A surface made of proline-rich loop and polar helix sets a binder a mixed chemical problem. Proline rings offer nonpolar surface but cannot donate hydrogen bonds, while nearby charged groups give up their water only at a cost. The VOC domain-containing protein from Psathyrellaceae presents such a site, here to an antibody Fv. All structures, and all gains or losses of binding, are computed rather than measured.

Target sequence: MPLDHIALHTKDIVKLAAFYEAALKPLGYEEHHSVVEGAVRGYGAPGHPADLWISAFPGKVPAGFEELPVGAWGGPIHIAFKAETKEQVHAFHEAAIANGGQCNGPPGPRTQTFVTEYAAFVHDPDGRNIEVNYVTPK

Starting Fv: VH: QVQLLESGAELARPGASVKLSCKASGYTFTIYFMQWVRQRPGQGLEWIGAIFPSQGETRYSQKFKGKATLTADTSSSTASMQLSSLASEDSAVYYCARWGFKDHYWGQGTSVTVSS VL: DIQMTQSPSSLSASLGGKVTITCKANQDIDNDVAWYQHKPGKGPRLLIYYSNKLASGISSRFSGSGSGRDYSFSISNLEPEDAATYYCLQDFDFPFTFGGGTKLEIK

Predicted complex (target, then binder):
């Protein structure tokens, strides 16, 4: 796997952690690490290294970034996770909405040229566009 | 408890337009597609189209493009379908429906009768 | 567009019997078939989703099977209330499409 992990910075670690813990639970994600008294958390599937991290520590950021409102603080990024069933896509959408997400596309077909994609889209509490998809060949 | 309450029966002349409404309650209206289906007398069910209410995104069956226009008012949790240029073949019962993965909810149906 | 060819268009059966209805898609649809019961004056009722799963509150007398393009729906131990028209629906891709329907009469 060429991508090792993604790290997301947030102003509200408790709120963002609650979102990802609930939203990705249908996909089998669990907390693998909680360090610095919960200010840095790592998530991954059972038996796998953590590949999604969230952190209360922003590091160096571009000028103007910290002035964004919380709902836009995540910037324009799109992250997709794979589901193995349509039921998991629906479960993600429901759990994400219940835990601070905002719907950006209900579960449904998003057909491409050679595959049928079944996907849902939710903005996380910082405004990142999070997708879960199930892909079948046409 | 999920409910889809459709507007009352319509009687219209050929060439007119009608607007059917579907008021949703018991769930978050803005996060599900709303589907529209019809049944002409003595015929089967036909899918018309769907709308994602919060963004107004629509999908239509090719047969109904130009005939049906789907809209949604998120402040009243109401989906609407306008049928234009009515003809006798548009006489039917029209349903709204919300389809999840395993739970499907339907309105009671709205009868539209087109007569001269 | 995906076409669903449903057969037979009508049938008649005795109480306590069993019937089977089929739908054939014109392409693979990955088990994305629902089966509906529809009675006059009422909205359609979902019986089976995803080819073979019972909807909430539906009797195990109803069943579904199939894969690829070929799908079947059965009712066992027929009761008088089973008189209705039955439809398959593909929800694999937009536009969604119904089969032509099967009218079931109970003797």

Numbering is sequential along each chain. H: and L: mark the antibody's heavy and light chains, and unprefixed residues belong to the target. Initially, the heavy chain meets helical residues from Lys86 to Ile97 and the stretch from Cys103 to Pro106, while the light chain reaches Lys86, Pro109, Thr111, Thr116 and Tyr134. Each variant is built on and compared with the reference, the best design so far.

## Variant 1

Once H:F52I/H:F101Y/L:D30F/L:D32P is in the sequence, predicted affinity is far lower. In the reference, H:Phe52 covers Cys103 through Pro106, H:Phe101 lies against Lys86, Glu87 and His90, L:Asp30 hydrogen-bonds to Tyr134, and L:Asp32 forms a salt bridge with Lys86. The variant cannot be placed reliably on the target. Neither light-chain replacement can reproduce those polar bonds, but no single mutation can be blamed.

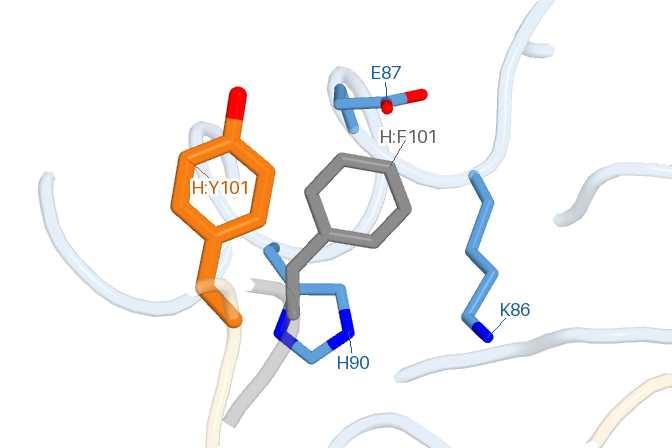
H:F101Y beside Lys86, Glu87 and His90, with the old side chain gray, the new one orange and target residues blue. Throughout, dashed lines are the polar contacts of just the one model drawn; the description keeps to bonds found in a majority of the models.

## Variant 2

Once H:I31N is adopted, the antibody is predicted to bind more tightly, and this variant becomes the reference. In CDR-H1, isoleucine touches His93, Ile97 and Cys103; asparagine keeps Ile97 and Cys103. An amide may suit a partly exposed position better, although the contacts alone do not explain the gain.

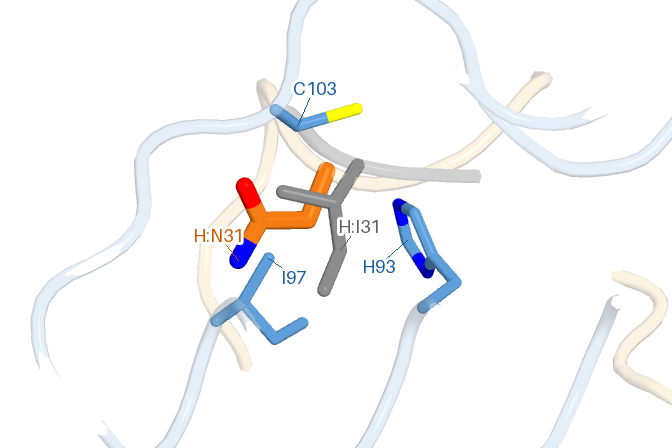
H:I31N beside His93, Ile97 and Cys103.

## Variant 3

The computed consequence of H:G100N/H:F101Q is that binding worsens. In CDR-H3, H:Asn100 gains a hydrogen bond to His90, but H:Gln101 retains only His90 of the phenylalanine's partners. Other contacts rearrange, with H:Phe33 leaving Pro106 and H:Trp99 reaching Tyr118. The new bond may not repay the loss of a broad ring against the helix.

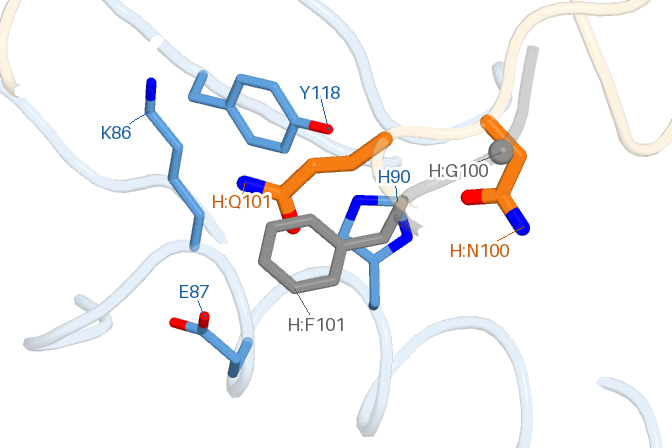
H:G100N/H:F101Q near Lys86, Glu87, His90 and Tyr118, with the old binder overlaid on the new pose.

## Variant 4

When H:F33I/H:Q55N/L:S51A/L:F92Y is put into the binder, modelled affinity falls. L:Tyr92 in CDR-L3 adds hydrogen bonds to Thr116, Thr136 and the Pro137 backbone. However, H:Ile33 only grazes Pro106, where phenylalanine rests, and the shorter H:Asn55 loses the hydrogen bond to Asn104. L:Ala51, like the serine, has no lasting contact. The heavy-chain losses plausibly outweigh the added bonds.

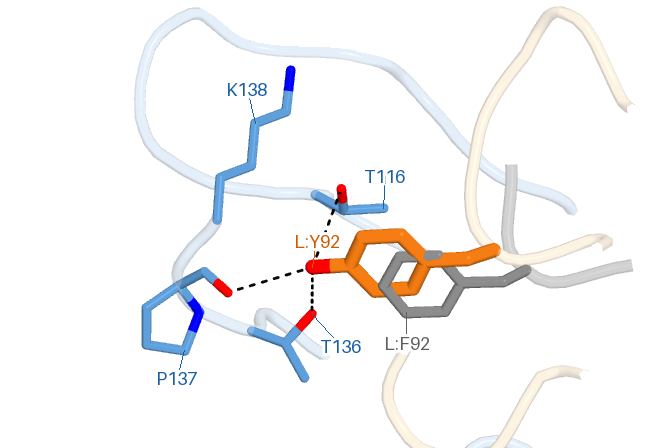
L:F92Y beside Thr116, Thr136, Pro137 and Lys138.

## Variant 5

H:Y32K/H:G100S/L:F92A/L:F94L renders the antibody a far weaker binder in the prediction. Both heavy-chain positions remain marginal contacts. In CDR-L3, L:Ala92 gives up close contact with Thr116, L:Leu94 still meets Pro109, and L:Asp93 between them no longer rests against Thr111. Stripping aromatic surface from this loop is a likely cause, though the effects are not separated.

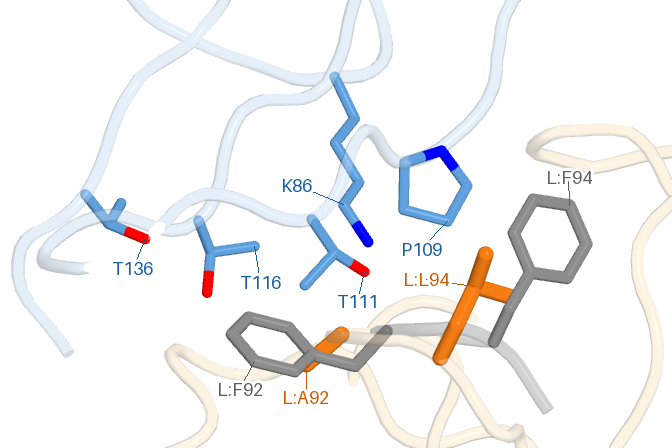
L:F92A/L:F94L with Lys86, Pro109, Thr111, Thr116 and Thr136.

## Variant 6

For L:F96L, predicted binding is lower. This CDR-L3 phenylalanine lies against Pro109, whereas leucine finds no stable partner. Hydrophobicity alone seems insufficient: an aromatic ring reaches farther and offers a flat face to proline's slightly polarized C–H bonds.

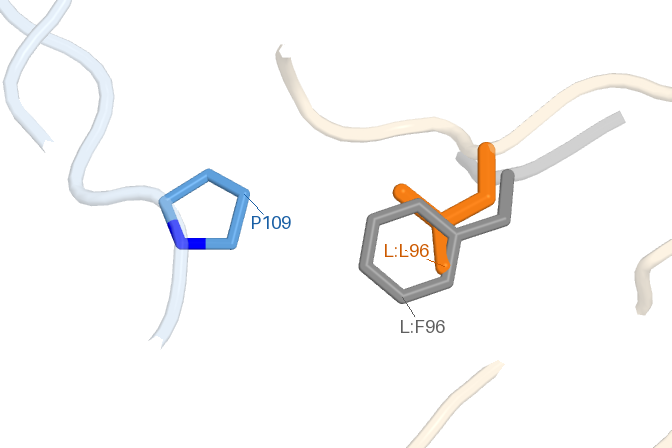
L:F96L beside Pro109.

## Variant 7

Once L:F92P is in the sequence, affinity is expected to be lower. Phenylalanine sits against Thr116, while proline merely brushes it, Lys86 and Pro109. Alanine leaves the same faint contacts in variant 5, suggesting that this position needs a large side chain. Proline may also constrain the loop unfavorably.

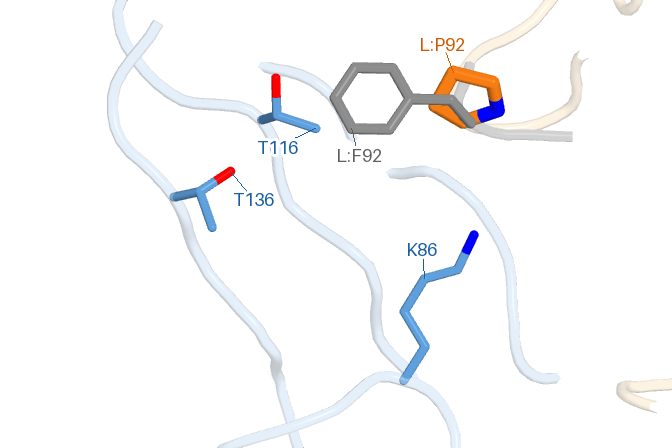
L:F92P near Lys86, Thr116 and Thr136.

## Variant 8

Once H:F33I/H:S54N/H:Q55D/H:E57D is adopted, the modelled antibody binds more tightly, and all four mutations enter the reference. In CDR-H2, H:Asn54 hydrogen-bonds to the Asn104 backbone and lies against Pro106, where serine has no lasting contact. H:Asp55 surrenders the glutamine's bond to Asn104, and H:Asp57 remains unengaged. H:Ile33 keeps Pro106, while H:Phe52 exchanges Cys103 through Gly105 for Arg110, and H:Asn31 picks up His93.

The new backbone bond is an attractive explanation, but is not isolated. H:F33I also occurs in variant 4, where its contact with Pro106 is looser, so its fit appears to depend on its neighbors.

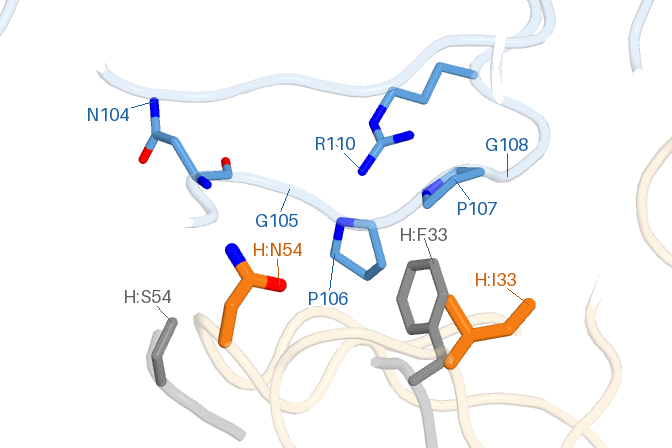
H:F33I/H:S54N beside Asn104 through Gly108 and Arg110.

## Variant 9

The predicted consequence of L:N31Y/L:F96Y is that binding improves, and both mutations join the reference. L:Tyr31 in CDR-L1, like the asparagine, makes no persistent contact. L:Tyr96 preserves the ring against Pro109 that leucine cannot replace. Its hydroxyl may suit the local environment, but no new contact accounts for the improvement.

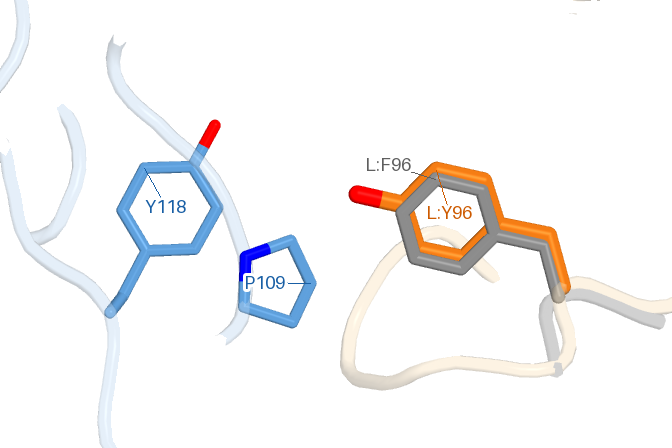
L:F96Y with Pro109 and Tyr118.

## Variant 10

When H:T30I/H:F101G/L:D93S/L:F94W is introduced, computed affinity falls sharply. H:Gly101 vacates the patch formed by Lys86, Glu87 and His90, and L:Ser93 loses the aspartate's hydrogen bond to Thr111. H:Ile30 stays peripheral. L:Trp94 keeps Pro109 and adds a hydrogen bond to its backbone, while L:Lys53 gains a salt bridge with Glu87. These additions apparently cannot offset the losses.

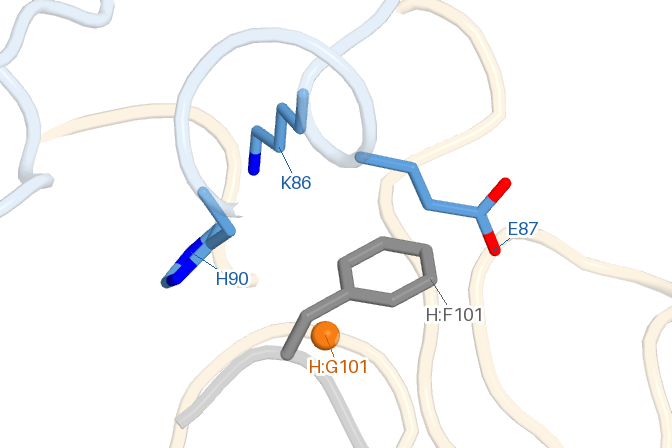
H:F101G beside Lys86, Glu87 and His90.

## Variant 11

H:F101D renders the antibody far less potent in predicted binding. Aspartate holds none of the ring's helical contacts, the pose shifts, and packing is lost between H:Asn31 and Ile97 and between L:Asp93 and Thr111. Although Lys86 might seem to invite an acid, Glu87 lies beside it. The patch probably favors a ring that covers the nonpolar stems of both residues, consistent with variants 3 and 10.

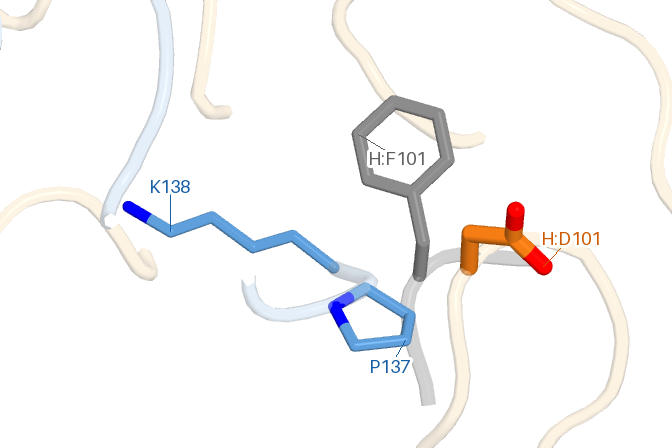
H:F101D with Pro137 and Lys138, the old binder overlaid on the new pose.

## Variant 12

For L:F94V, computed binding is much lower. The reference phenylalanine rests on Pro109, but the variant yields no dependable arrangement, so its contacts cannot be read. A short, branched valine may cover too little of the proline. Leucine and tryptophan both reach it, but appear only alongside other mutations.

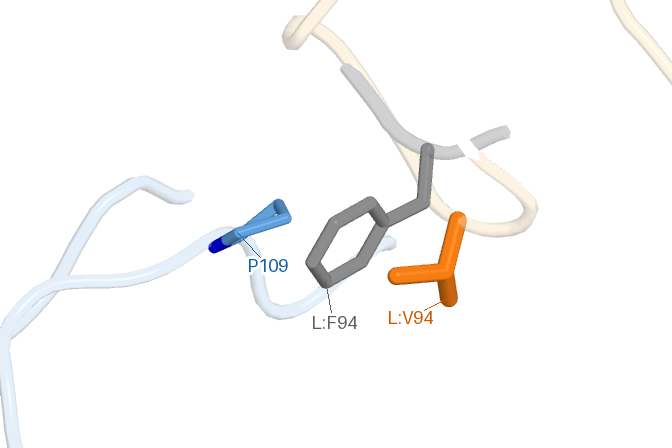
L:F94V beside Pro109.

## Variant 13

Once L:Y31N is in the sequence, predicted affinity is about unchanged, and the reference keeps tyrosine. Neither residue engages the target steadily. Because this reversal leaves L:F96Y in place, it points to that mutation as the source of the gain in variant 9.

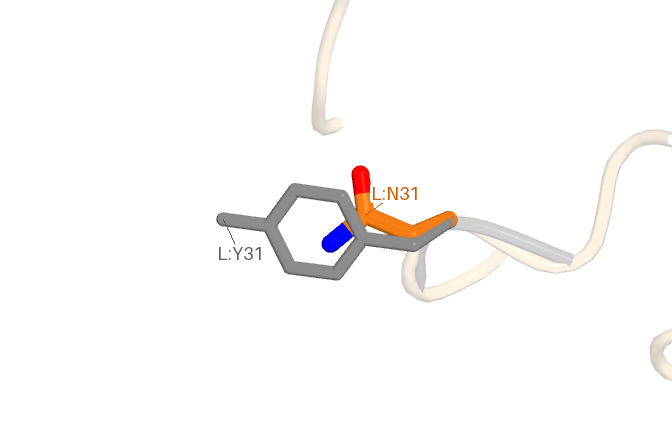
L:Y31N, with no target residue near enough to draw.

## Variant 14

Once H:Y32L/H:N54Q/H:G100L/L:D93E is adopted, the antibody is predicted to bind far more loosely. H:Gln54 touches Cys103 and Asn104 but lacks the backbone hydrogen bond. L:Glu93 abandons Thr111 for a hydrogen bond to Thr116 and a salt bridge with Lys138. H:Leu100 settles against His90, and H:Leu32 remains marginal. Elsewhere, L:Asp91 loses its salt bridge with Lys86, H:Ile33 leaves Pro106, and H:Asn31 leaves Ile97. Lengthening a polar side chain by one methylene may preserve its chemistry yet spoil its geometry, although the leucines could also contribute.

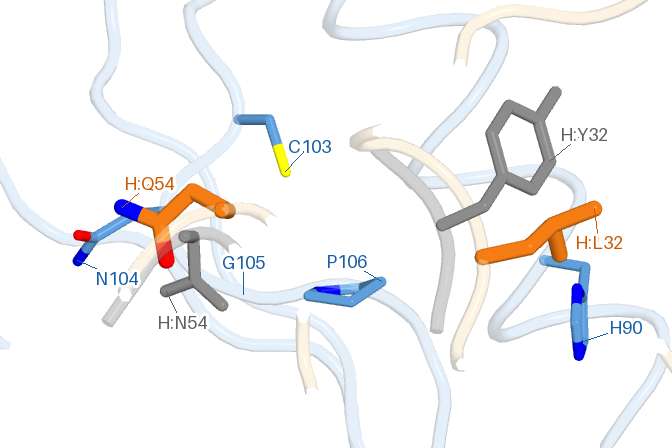
H:Y32L/H:N54Q near His90 and Cys103 through Pro106.

## Variant 15

The modelled consequence of H:F52H is that binding worsens greatly. Phenylalanine in CDR-H2 spans Pro106 and Arg110; histidine keeps only Pro106, and nearby H:Asn54 loses its own contact with that proline. The smaller, more polar ring seems unable to bridge the loop or support its neighbor.

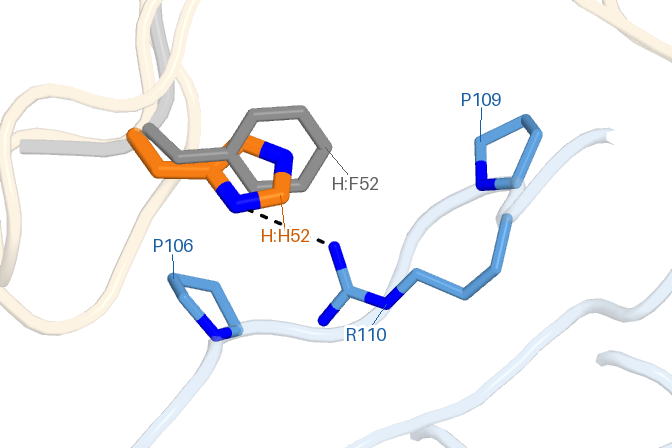
H:F52H with Pro106, Pro109 and Arg110.

## What the site asks of a binder

The best design is variant 9, carrying H:I31N/H:F33I/H:S54N/H:Q55D/H:E57D/L:N31Y/L:F96Y. It is predicted to bind far better than the starting Fv, and its interface is modelled with confidence.

Final sequence: VH: QVQLLESGAELARPGASVKLSCKASGYTFTNYIMQWVRQRPGQGLEWIGAIFPNDGDTRYSQKFKGKATLTADTSSSTASMQLSSLASEDSAVYYCARWGFKDHYWGQGTSVTVSS VL: DIQMTQSPSSLSASLGGKVTITCKANQDIDYDVAWYQHKPGKGPRLLIYYSNKLASGISSRFSGSGSGRDYSFSISNLEPEDAATYYCLQDFDFPYTFGGGTKLEIK

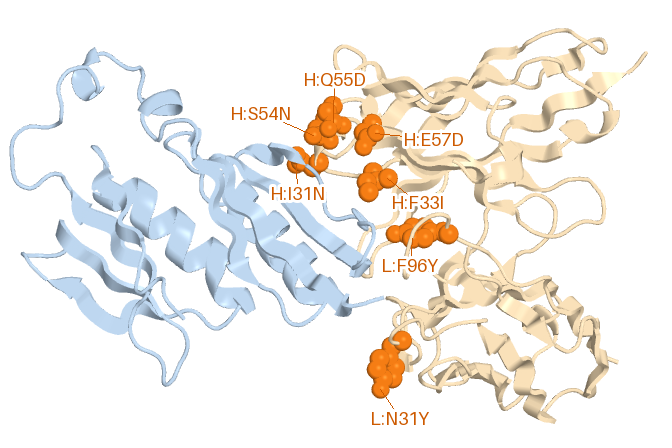
The final complex, with the target pale blue, the binder pale orange and side chains that differ from the start as orange spheres.

The predictions favor aromatic surface on both loop and helix: H:Phe52 across Pro106 and Arg110, L:Phe94 and L:Tyr96 against Pro109, and H:Phe101 over Lys86, Glu87 and His90. L:Phe92 likewise covers Thr116 on a strand. The smaller H:Ile33 suffices at Pro106 alongside the revised CDR-H2, and H:Asn31 is preferred to isoleucine near His93 and Ile97.

Around these rings, the favored design places short polar side chains. H:Asn54 bonds to the Asn104 backbone, L:Asp93 to Thr111 and L:Asp30 to Tyr134, while L:Asp32 and L:Asp91 pair with Lys86. None of these is tested alone, so their individual worth is less certain.

The predictions disfavor shrinking the rings of H:Phe52, H:Phe101, L:Phe92, L:Phe94 or L:Tyr96, and replacing H:Phe101 with an acid. They also warn against combinations that gain new hydrogen bonds or salt bridges while giving up the ring on the helix or the hydrogen bond to Asn104.